The target is the anti-sigma F factor antagonist.

Target sequence: MKIEFQKKSSALIVKIQGEIDHHCAAIIREKIEKEYQKSDTKNLVFDFEFVTFMDSSGIGMVIGRYKNVLAYGGKTAVVNANEKVSKIFQMAGMQKIIPQYQSVAEALQQMGGVKNAV

Starting antibody Fv, with the heavy chain (HC) and light chain (LC) each numbered sequentially: VH: QVQLVQSGAEVKKPGSSVKVSCKASGGSIRDLIISWVRQAPGQGLEWMGWINIYAGLLNYAQKFQGRVIITADESSNTAYMELNSLKSEDTAVYYCAKEVLIFDDDDDPHYFSVIGIWGQGTMVTVSS VL: DIVLTQTPLSLPVSLGDQASISCRSSQSLLQGNFGTYLHWYLQKPGQSPKLLIYKVSNRASGVPDRFSGSGSGTDFTLKISRVEAEDLGVYFCSQSLPSSPDTFGAGTKLELK

Backbone model:
Amino acid sequence: MKIEFQKKSSALIVKIQGEIDHHCAAIIREKIEKEYQKSDTKNLVFDFEFVTFMDSSGIGMVIGRYKNVLAYGGKTAVVNANEKVSKIFQMAGMQKIIPQYQSVAEALQQMGGVKNAV
Amino acid sequence: QVQLVQSGAEVKKPGSSVKVSCKASGGSIRDLIISWVRQAPGQGLEWMGWINIYAGLLNYAQKFQGRVIITADESSNTAYMELNSLKSEDTAVYYCAKEVLIFDDDDDPHYFSVIGIWGQGTMVTVSS
Amino acid sequence: DIVLTQTPLSLPVSLGDQASISCRSSQSLLQGNFGTYLHWYLQKPGQSPKLLIYKVSNRASGVPDRFSGSGSGTDFTLKISRVEAEDLGVYFCSQSLPSSPDTFGAGTKLELK
Repeated sequence: MKIEFQKKSSALIVKIQGEIDHHCAAIIREKIEKEYQKSDTKNLVFDFEFVTFMDSSGIGMVIGRYKNVLAYGGKTAVVNANEKVSKIFQMAGMQKIIPQYQSVAEALQQMGGVKNAV
Repeated sequence: QVQLVQSGAEVKKPGSSVKVSCKASGGSIRDLIISWVRQAPGQGLEWMGWINIYAGLLNYAQKFQGRVIITADESSNTAYMELNSLKSEDTAVYYCAKEVLIFDDDDDPHYFSVIGIWGQGTMVTVSS
Repeated sequence: DIVLTQTPLSLPVSLGDQASISCRSSQSLLQGNFGTYLHWYLQKPGQSPKLLIYKVSNRASGVPDRFSGSGSGTDFTLKISRVEAEDLGVYFCSQSLPSSPDTFGAGTKLELK
């Protein structure tokens, strides 16, 4: 499991490679919390392009970061999730609180304002 | 403690539209998930859709897709539901409701949401 | 859509009676390790619905302990140990499985004999 950080447009982009399970969820949480505080960003984007597997511990890790970001007035998004990862997100009800996009660029564009539904 | 206050009763002709407002107090509507549910006279409850303004997320029930528009205005702290092409069977009390988010007590929590706090309802009557 | 069937549709009682209301789902409401997504609401005459029980058996804030919920899979029960006048109204079960639209039972009217 590898984790990389990039700051862009007041968002912290977190790129994770490999499996997100109960063995690494706490490590990922701690690294994100440190980098989020350090980077002075508001928003958080999970880039799951190279995430091959996620279980309920991984879902909890994402939800926990969502709560923290929300407390600071920021937004959280997920990009590039494969069909398997997207399914577990849906089963956990994440689609009500965390949007999914097809790219980092799309996520950053959408995080720039309030949207009306049509 | 969040409260939801809805606009007053309306009488509409078939084919027209109605826009019901739902004003939040005791909290910012930006932080809420607002669901819309209707109840025809003497009937059960029917979910119409929800909006999460903060996350930019929206979902409509398939039955109302194409006829319902759910929006919100952060500056007035108000959500709206507009129902178009009204028919007599759309006569109902229309409710907005806040979902309650419940997280377990863990650093990496699970969560769920459930419709918990309801507005007082808005009667919409569609008649010729 | 997931169908919830409530029985009975009308339940005449005397104050102090025990009451039992059934809700049956057209499919399991268990979502893996996330729990069972069956809830109960009470709508008193002239009022909006209020959340009573969530996830089968959890009482919402301020709900008296004479209300209890039980069940699993597709079969669920709401019990009131001693009916009080403030308990009269229509009880709805509801499901909120994340992958499905929310649906409600037709309701059970708890009324005086």

All structures and binding outcomes here come from computed predictions of the interface, not from measurements.

The first candidate is HC W50D + HC A55F + LC Q31W + LC F34Y. In CDR-H2, HC Trp50 rests against target Lys96, while HC Ala55 only grazes target Ile97, Pro99 and Tyr101. In CDR-L1, LC Gln31 packs against target Met91 and hydrogen-bonds to its backbone, and LC Phe34 covers target Ser56, Met91 and Ala92.

The combination ranks far worse than the starting design. The pose shifts, and although HC Phe55 reaches target Lys75, Pro99 and Met111 and both new LC residues stay on target Met91, HC Asp50 finds no stable partner. HC Asn52 also loses its hydrogen bond to the backbone of target Lys96. A weakened hold on that lysine is a plausible cause, but no single mutation can be blamed.

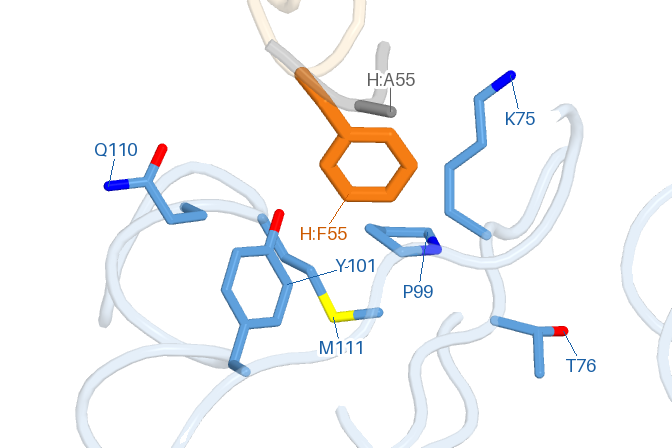
HC A55F near target Lys75, Pro99 and Met111, with the old binder laid onto the new pose, the old side chain in gray, the new one in orange and target residues in blue. Here and below, any dashes link polar atoms that lie close in one sampled model; the text goes by what most predictions agree on, which may be fewer bonds.

Next comes HC N52F + HC F103E + HC D108H + HC H110N. HC Asn52 supplies that backbone hydrogen bond to target Lys96. In CDR-H3, HC Phe103 lies against target Ile63 and Lys67, and HC His110 brushes target Ser56. HC Asp108 forms salt bridges with target Arg29 and Arg65 and sits against target Gly60 and Met61.

This set is predicted to be very harmful, and the starting design remains the parent sequence. The pose moves again. HC Phe52 touches target Lys96 without the hydrogen bond, HC Glu103 pairs with target Lys67 but leaves Ile63, and HC His108 and Asn110 make only glancing contact. Removing a negative charge from between two arginines probably costs something, though the mutations are not tested separately.

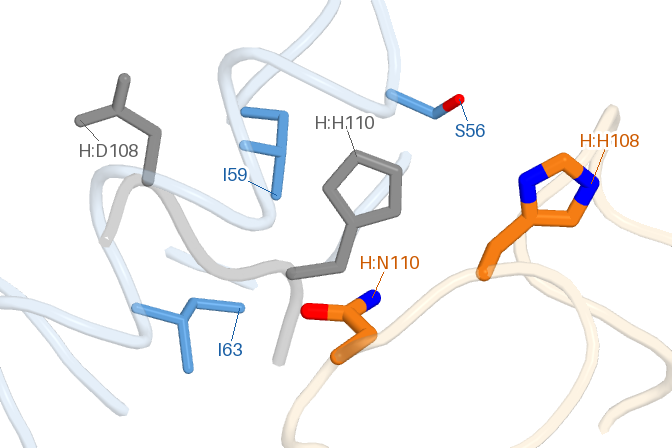
HC D108H + HC H110N beside target Ser56, Ile59 and Ile63, with the old binder laid onto the new pose.

HC H110L changes only the histidine that skims target Ser56. It ranks better and becomes the parent sequence. The leucine settles against target Ser56 and Ile59, and nearby HC Asp108 now packs against target Arg29 as well. An exposed isoleucine on a helix offers a nonpolar surface, and leucine probably covers it more effectively than a polar ring does.

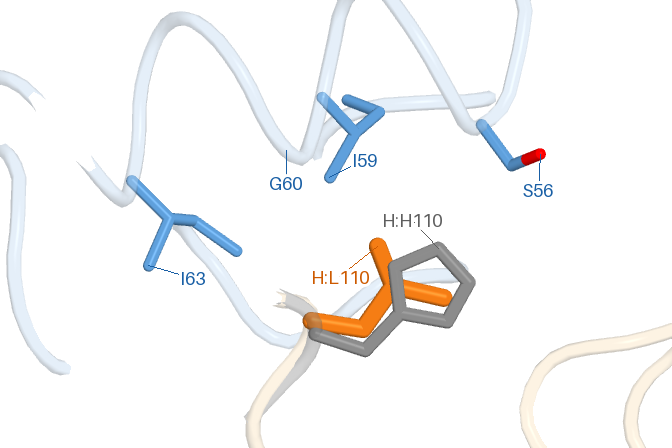
HC H110L with target Ser56, Ile59, Gly60 and Ile63.

Further along CDR-H3, HC S113N replaces a serine that hydrogen-bonds to target Lys96. The mutation is predicted to be harmful and is dropped. Asparagine still touches the lysine, but the hydrogen bond is gone, as is the packing of HC Tyr111 against target Gly93 and of HC Asp108 against target Arg29. The longer side chain may be unable to place its oxygen where the serine does without nudging the loop.

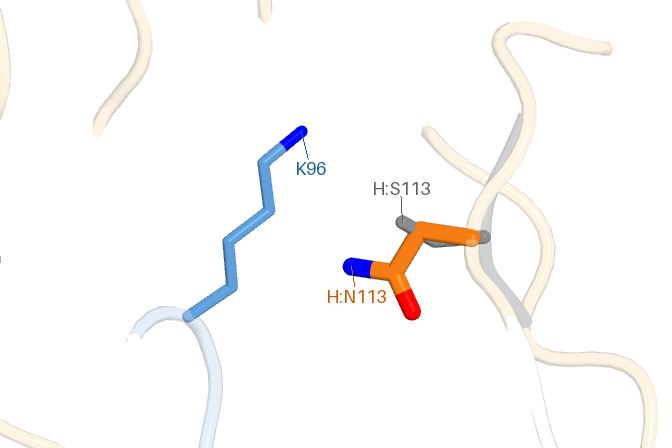
HC S113N next to target Lys96.

HC D107P alters an aspartate that packs against target Arg29, forms a salt bridge with it, and hydrogen-bonds through its own backbone to target Arg65. The prediction is that this helps, so it joins the parent sequence. Proline gives up the salt bridge but keeps both the packing and the backbone bond. Its ring restricts the backbone and may hold this stretch of CDR-H3 in a suitable shape, while HC Asp108 next door still supplies a negative charge for the arginines.

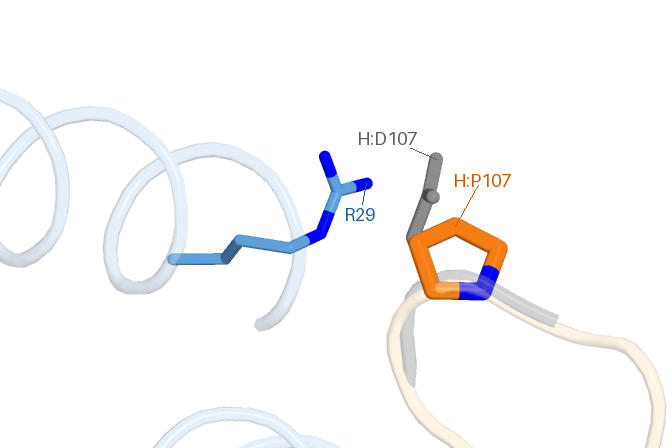
HC D107P beside target Arg29.

HC L101P puts a proline earlier in the same loop, where the leucine makes only light contact with target Ile97. This candidate ranks far worse and is discarded. The proline has no lasting contact with the target, and the effects spread: HC Leu110 leaves target Ile59, and HC Tyr111 loses its packing and hydrogen bond at target Gly93. The likely explanation is a distorted loop. A residue with little direct contact can still matter by positioning others.

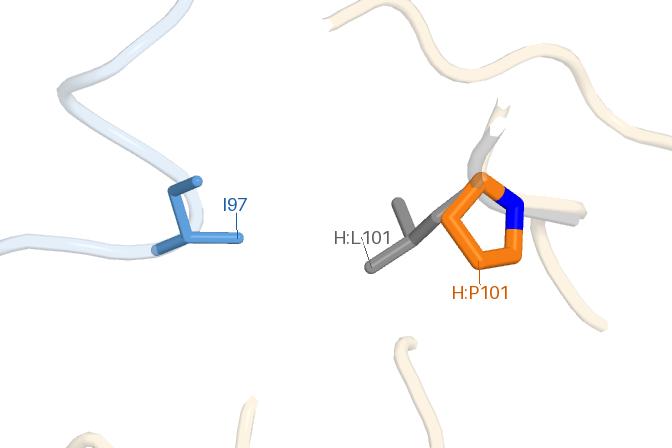
HC L101P near target Ile97.

The next candidate is HC I53A + HC V100L + HC Y111F + LC S99T. Neither HC Ile53 nor HC Val100 touches the target consistently. HC Tyr111 lies against target Ile63, Gly93 and Ile97 and hydrogen-bonds to the Gly93 backbone, while LC Ser99, in CDR-L3, rests on target Gln90.

Together they rank better, and all four are carried forward. HC Phe111 lacks the hydrogen bond but keeps the packing and adds target Met94, and LC Thr99 extends its reach to target Met91. Both changes bring nonpolar surface to methionines, which could explain the gain. HC Ala53 and Leu100 remain out of contact, but they might influence loop shape, so the credit belongs to the group.

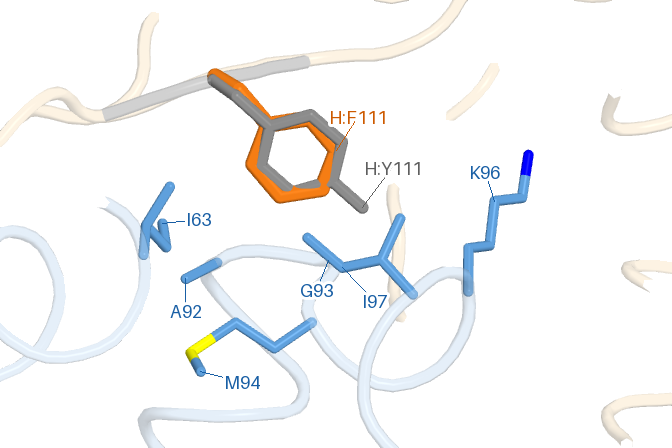
HC Y111F among target Ile63, Gly93, Met94 and Ile97.

HC E99L replaces the CDR-H3 glutamate that forms a salt bridge with target Lys96. The change is predicted to be harmless but brings no gain, so the parent sequence keeps its glutamate. Leucine packs against the same lysine. Because lysine has a long hydrocarbon stem beneath its charged tip, nonpolar contact may make up for the lost charge pairing.

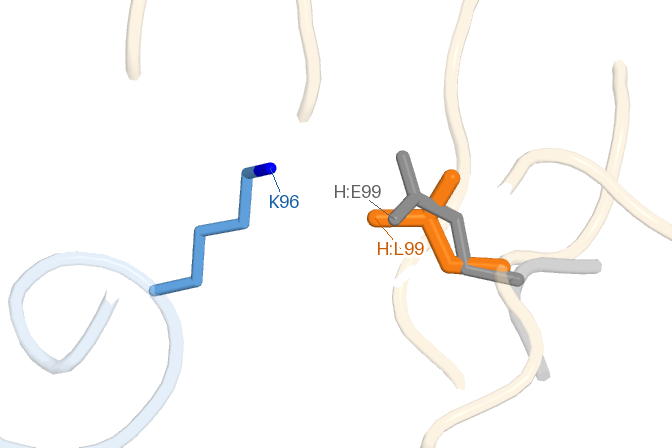
HC E99L next to target Lys96.

In CDR-L1, LC N33D puts a charge on a residue that only just reaches target Ser56. The ranking is essentially unchanged, and the mutation is not kept. Aspartate does pack against the serine and hydrogen-bond to it. That bond may simply replace ones both groups would otherwise make with water.

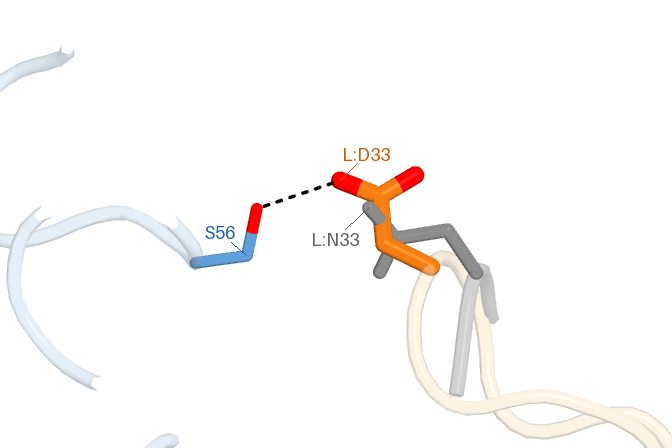
LC N33D beside target Ser56.

HC L57F enlarges a CDR-H2 leucine that lies along target Lys96, Ile97, Ile98 and Pro99. It ranks worse than the parent sequence and is set aside. Of those partners, the phenylalanine keeps only target Pro99, and it picks up target Gln95. HC Tyr54 also loses its backbone hydrogen bond to target Lys75, and HC Arg30 ends up near that same positive charge. The flat, rigid ring seems to fit this stretch less well than a branched side chain.

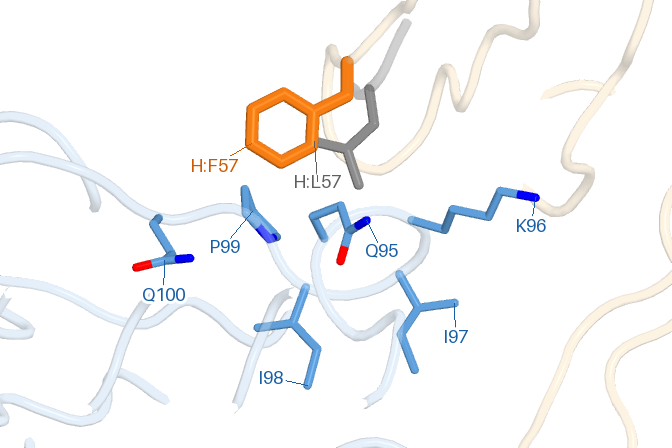
HC L57F along the target segment from Gln95 to Gln100.

LC N33G removes the side chain of the asparagine that grazes target Ser56. Its predicted effect is neutral, and the parent sequence stays as it is. Glycine makes no persistent contact. Since adding a hydrogen bond and deleting the side chain give much the same result, this position appears to contribute little.

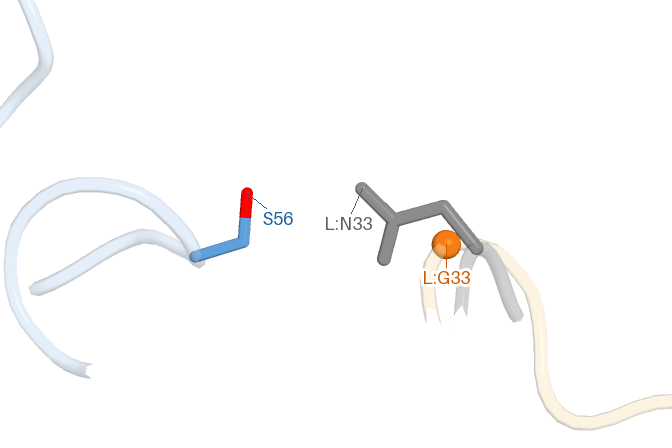
LC N33G near target Ser56.

HC Y54F + HC L57V + HC L101W + HC P107L spans CDR-H2 and CDR-H3. HC Tyr54 packs against target Leu70, Gly74 and Lys75, hydrogen-bonds to the backbone at target Gly73 and Gly74, and makes a backbone bond to target Lys75. HC Leu57 follows target Lys96 through Pro99, and HC Leu101 now packs against target Ile97. HC Pro107 touches target Arg29 and bonds through its backbone to target Arg65.

The result ranks far worse, and none of these mutations is retained. HC Phe54 loses the bonds to the glycines, HC Val57 falls short of target Ile97 and Ile98, and HC Leu107 comes away from the target. HC Asp108 also loses its contacts with target Arg29 and Gly60. The new contact between HC Trp101 and target Tyr66 evidently does not compensate. Disruption around HC positions 107 and 108 is a reasonable suspect, but this candidate cannot isolate it.

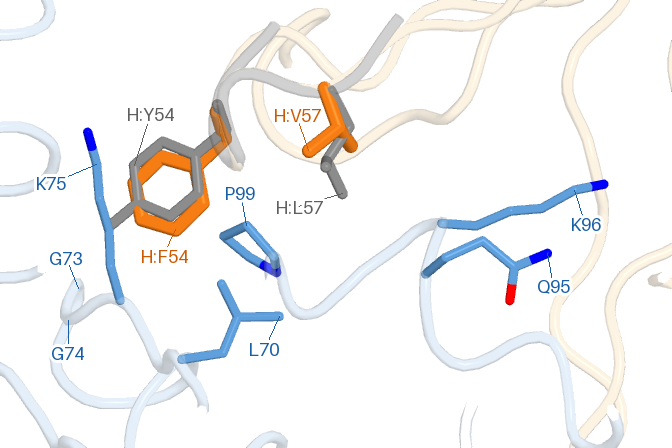
HC Y54F + HC L57V with target Leu70, Gly73, Gly74, Lys75, Lys96 and Pro99.

LC T99P changes the CDR-L3 threonine that rests on target Gln90 and Met91. It ranks level with the parent sequence and is not adopted. Proline keeps only the Gln90 contact, and neighboring LC Pro98 loses its backbone hydrogen bond to target Gln95. Meanwhile, LC Gln31 regains its bond to the target Met91 backbone, so losses and gains may roughly cancel.

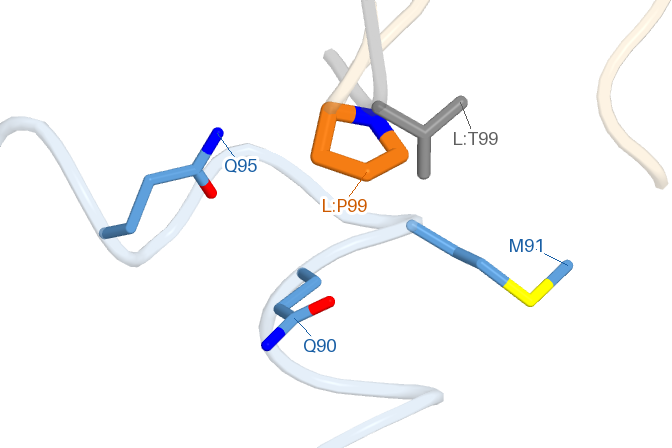
LC T99P near target Gln90, Met91 and Gln95.

HC Y54S removes the aromatic ring that lies against target Leu70, Gly74 and Lys75, along with the hydroxyl that reaches the target backbone. This is predicted to be harmless, though no improvement, and tyrosine stays. The serine scarcely touches target Lys75, and the only gain elsewhere is between HC Leu58 and target Val118. The contacts do not explain why so much can be lost so cheaply. The result does suggest that the missing tyrosine hydroxyl was not the main problem in the earlier set containing HC Y54F.

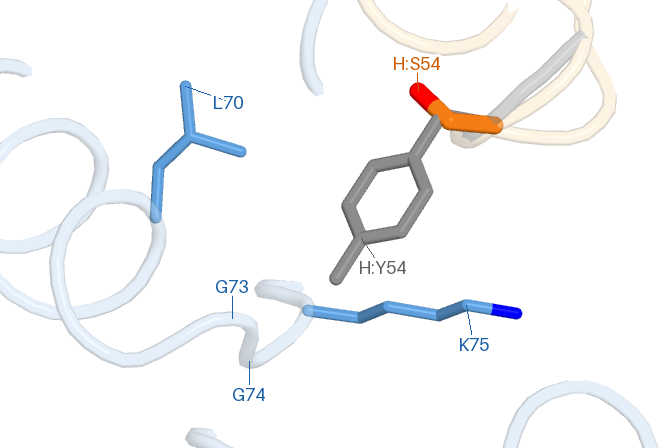
HC Y54S facing target Leu70, Gly73, Gly74 and Lys75.

HC F103Y adds a hydroxyl to the CDR-H3 ring that packs against target Ile63 and Lys67. The prediction shows no real difference, so phenylalanine is kept. Tyrosine touches the same residues and gains no hydrogen bond, suggesting that the ring does the work in either case.

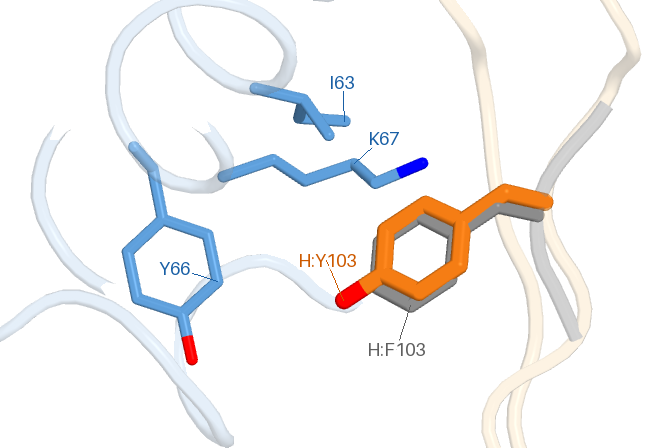
HC F103Y with target Ile63, Tyr66 and Lys67.

The best design overall is HC I53A + HC V100L + HC D107P + HC H110L + HC Y111F + LC S99T. It ranks far better than the starting design, and its interface is predicted with confidence.

Final sequence: VH: QVQLVQSGAEVKKPGSSVKVSCKASGGSIRDLIISWVRQAPGQGLEWMGWINAYAGLLNYAQKFQGRVIITADESSNTAYMELNSLKSEDTAVYYCAKELLIFDDDPDPLFFSVIGIWGQGTMVTVSS VL: DIVLTQTPLSLPVSLGDQASISCRSSQSLLQGNFGTYLHWYLQKPGQSPKLLIYKVSNRASGVPDRFSGSGSGTDFTLKISRVEAEDLGVYFCSQSLPTSPDTFGAGTKLELK

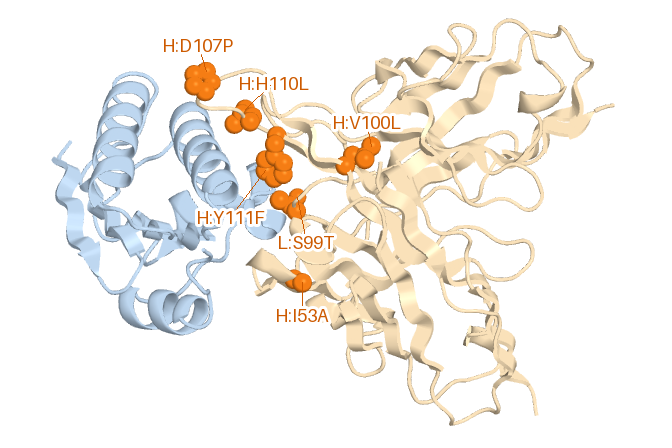
The whole final complex, with the target in pale blue, the binder in pale orange and the side chains that differ from the start as orange spheres.

For this target, the predictions favor nonpolar coverage of the helical surface formed by Ile59, Ile63, Met91, Met94 and Ile97. CDR-H3 provides most of it, with leucine at HC 110, proline at HC 109 and aromatic rings at HC 103 and 111, while LC Phe34, Pro98 and Thr99 gather around target Met91. Beside this patch, the favored arrangement is proline at HC 107, followed by an aspartate at HC 108 that pairs with target Arg29 and Arg65.

Target Lys96 is the other focus, held by packing from HC Trp50 and Leu57 and hydrogen bonds from HC Asn52 and Ser113. The predictions prefer the small serine at HC 113 and the branched leucine at HC 57, but accept either glutamate or leucine at HC 99. They also tolerate the single substitutions tried at HC 54, LC 33 and LC 99. They disfavor proline at HC 101, asparagine at HC 113 and phenylalanine at HC 57, as well as combinations that pull HC 108 away from the target's arginines or strip contacts from its Lys96.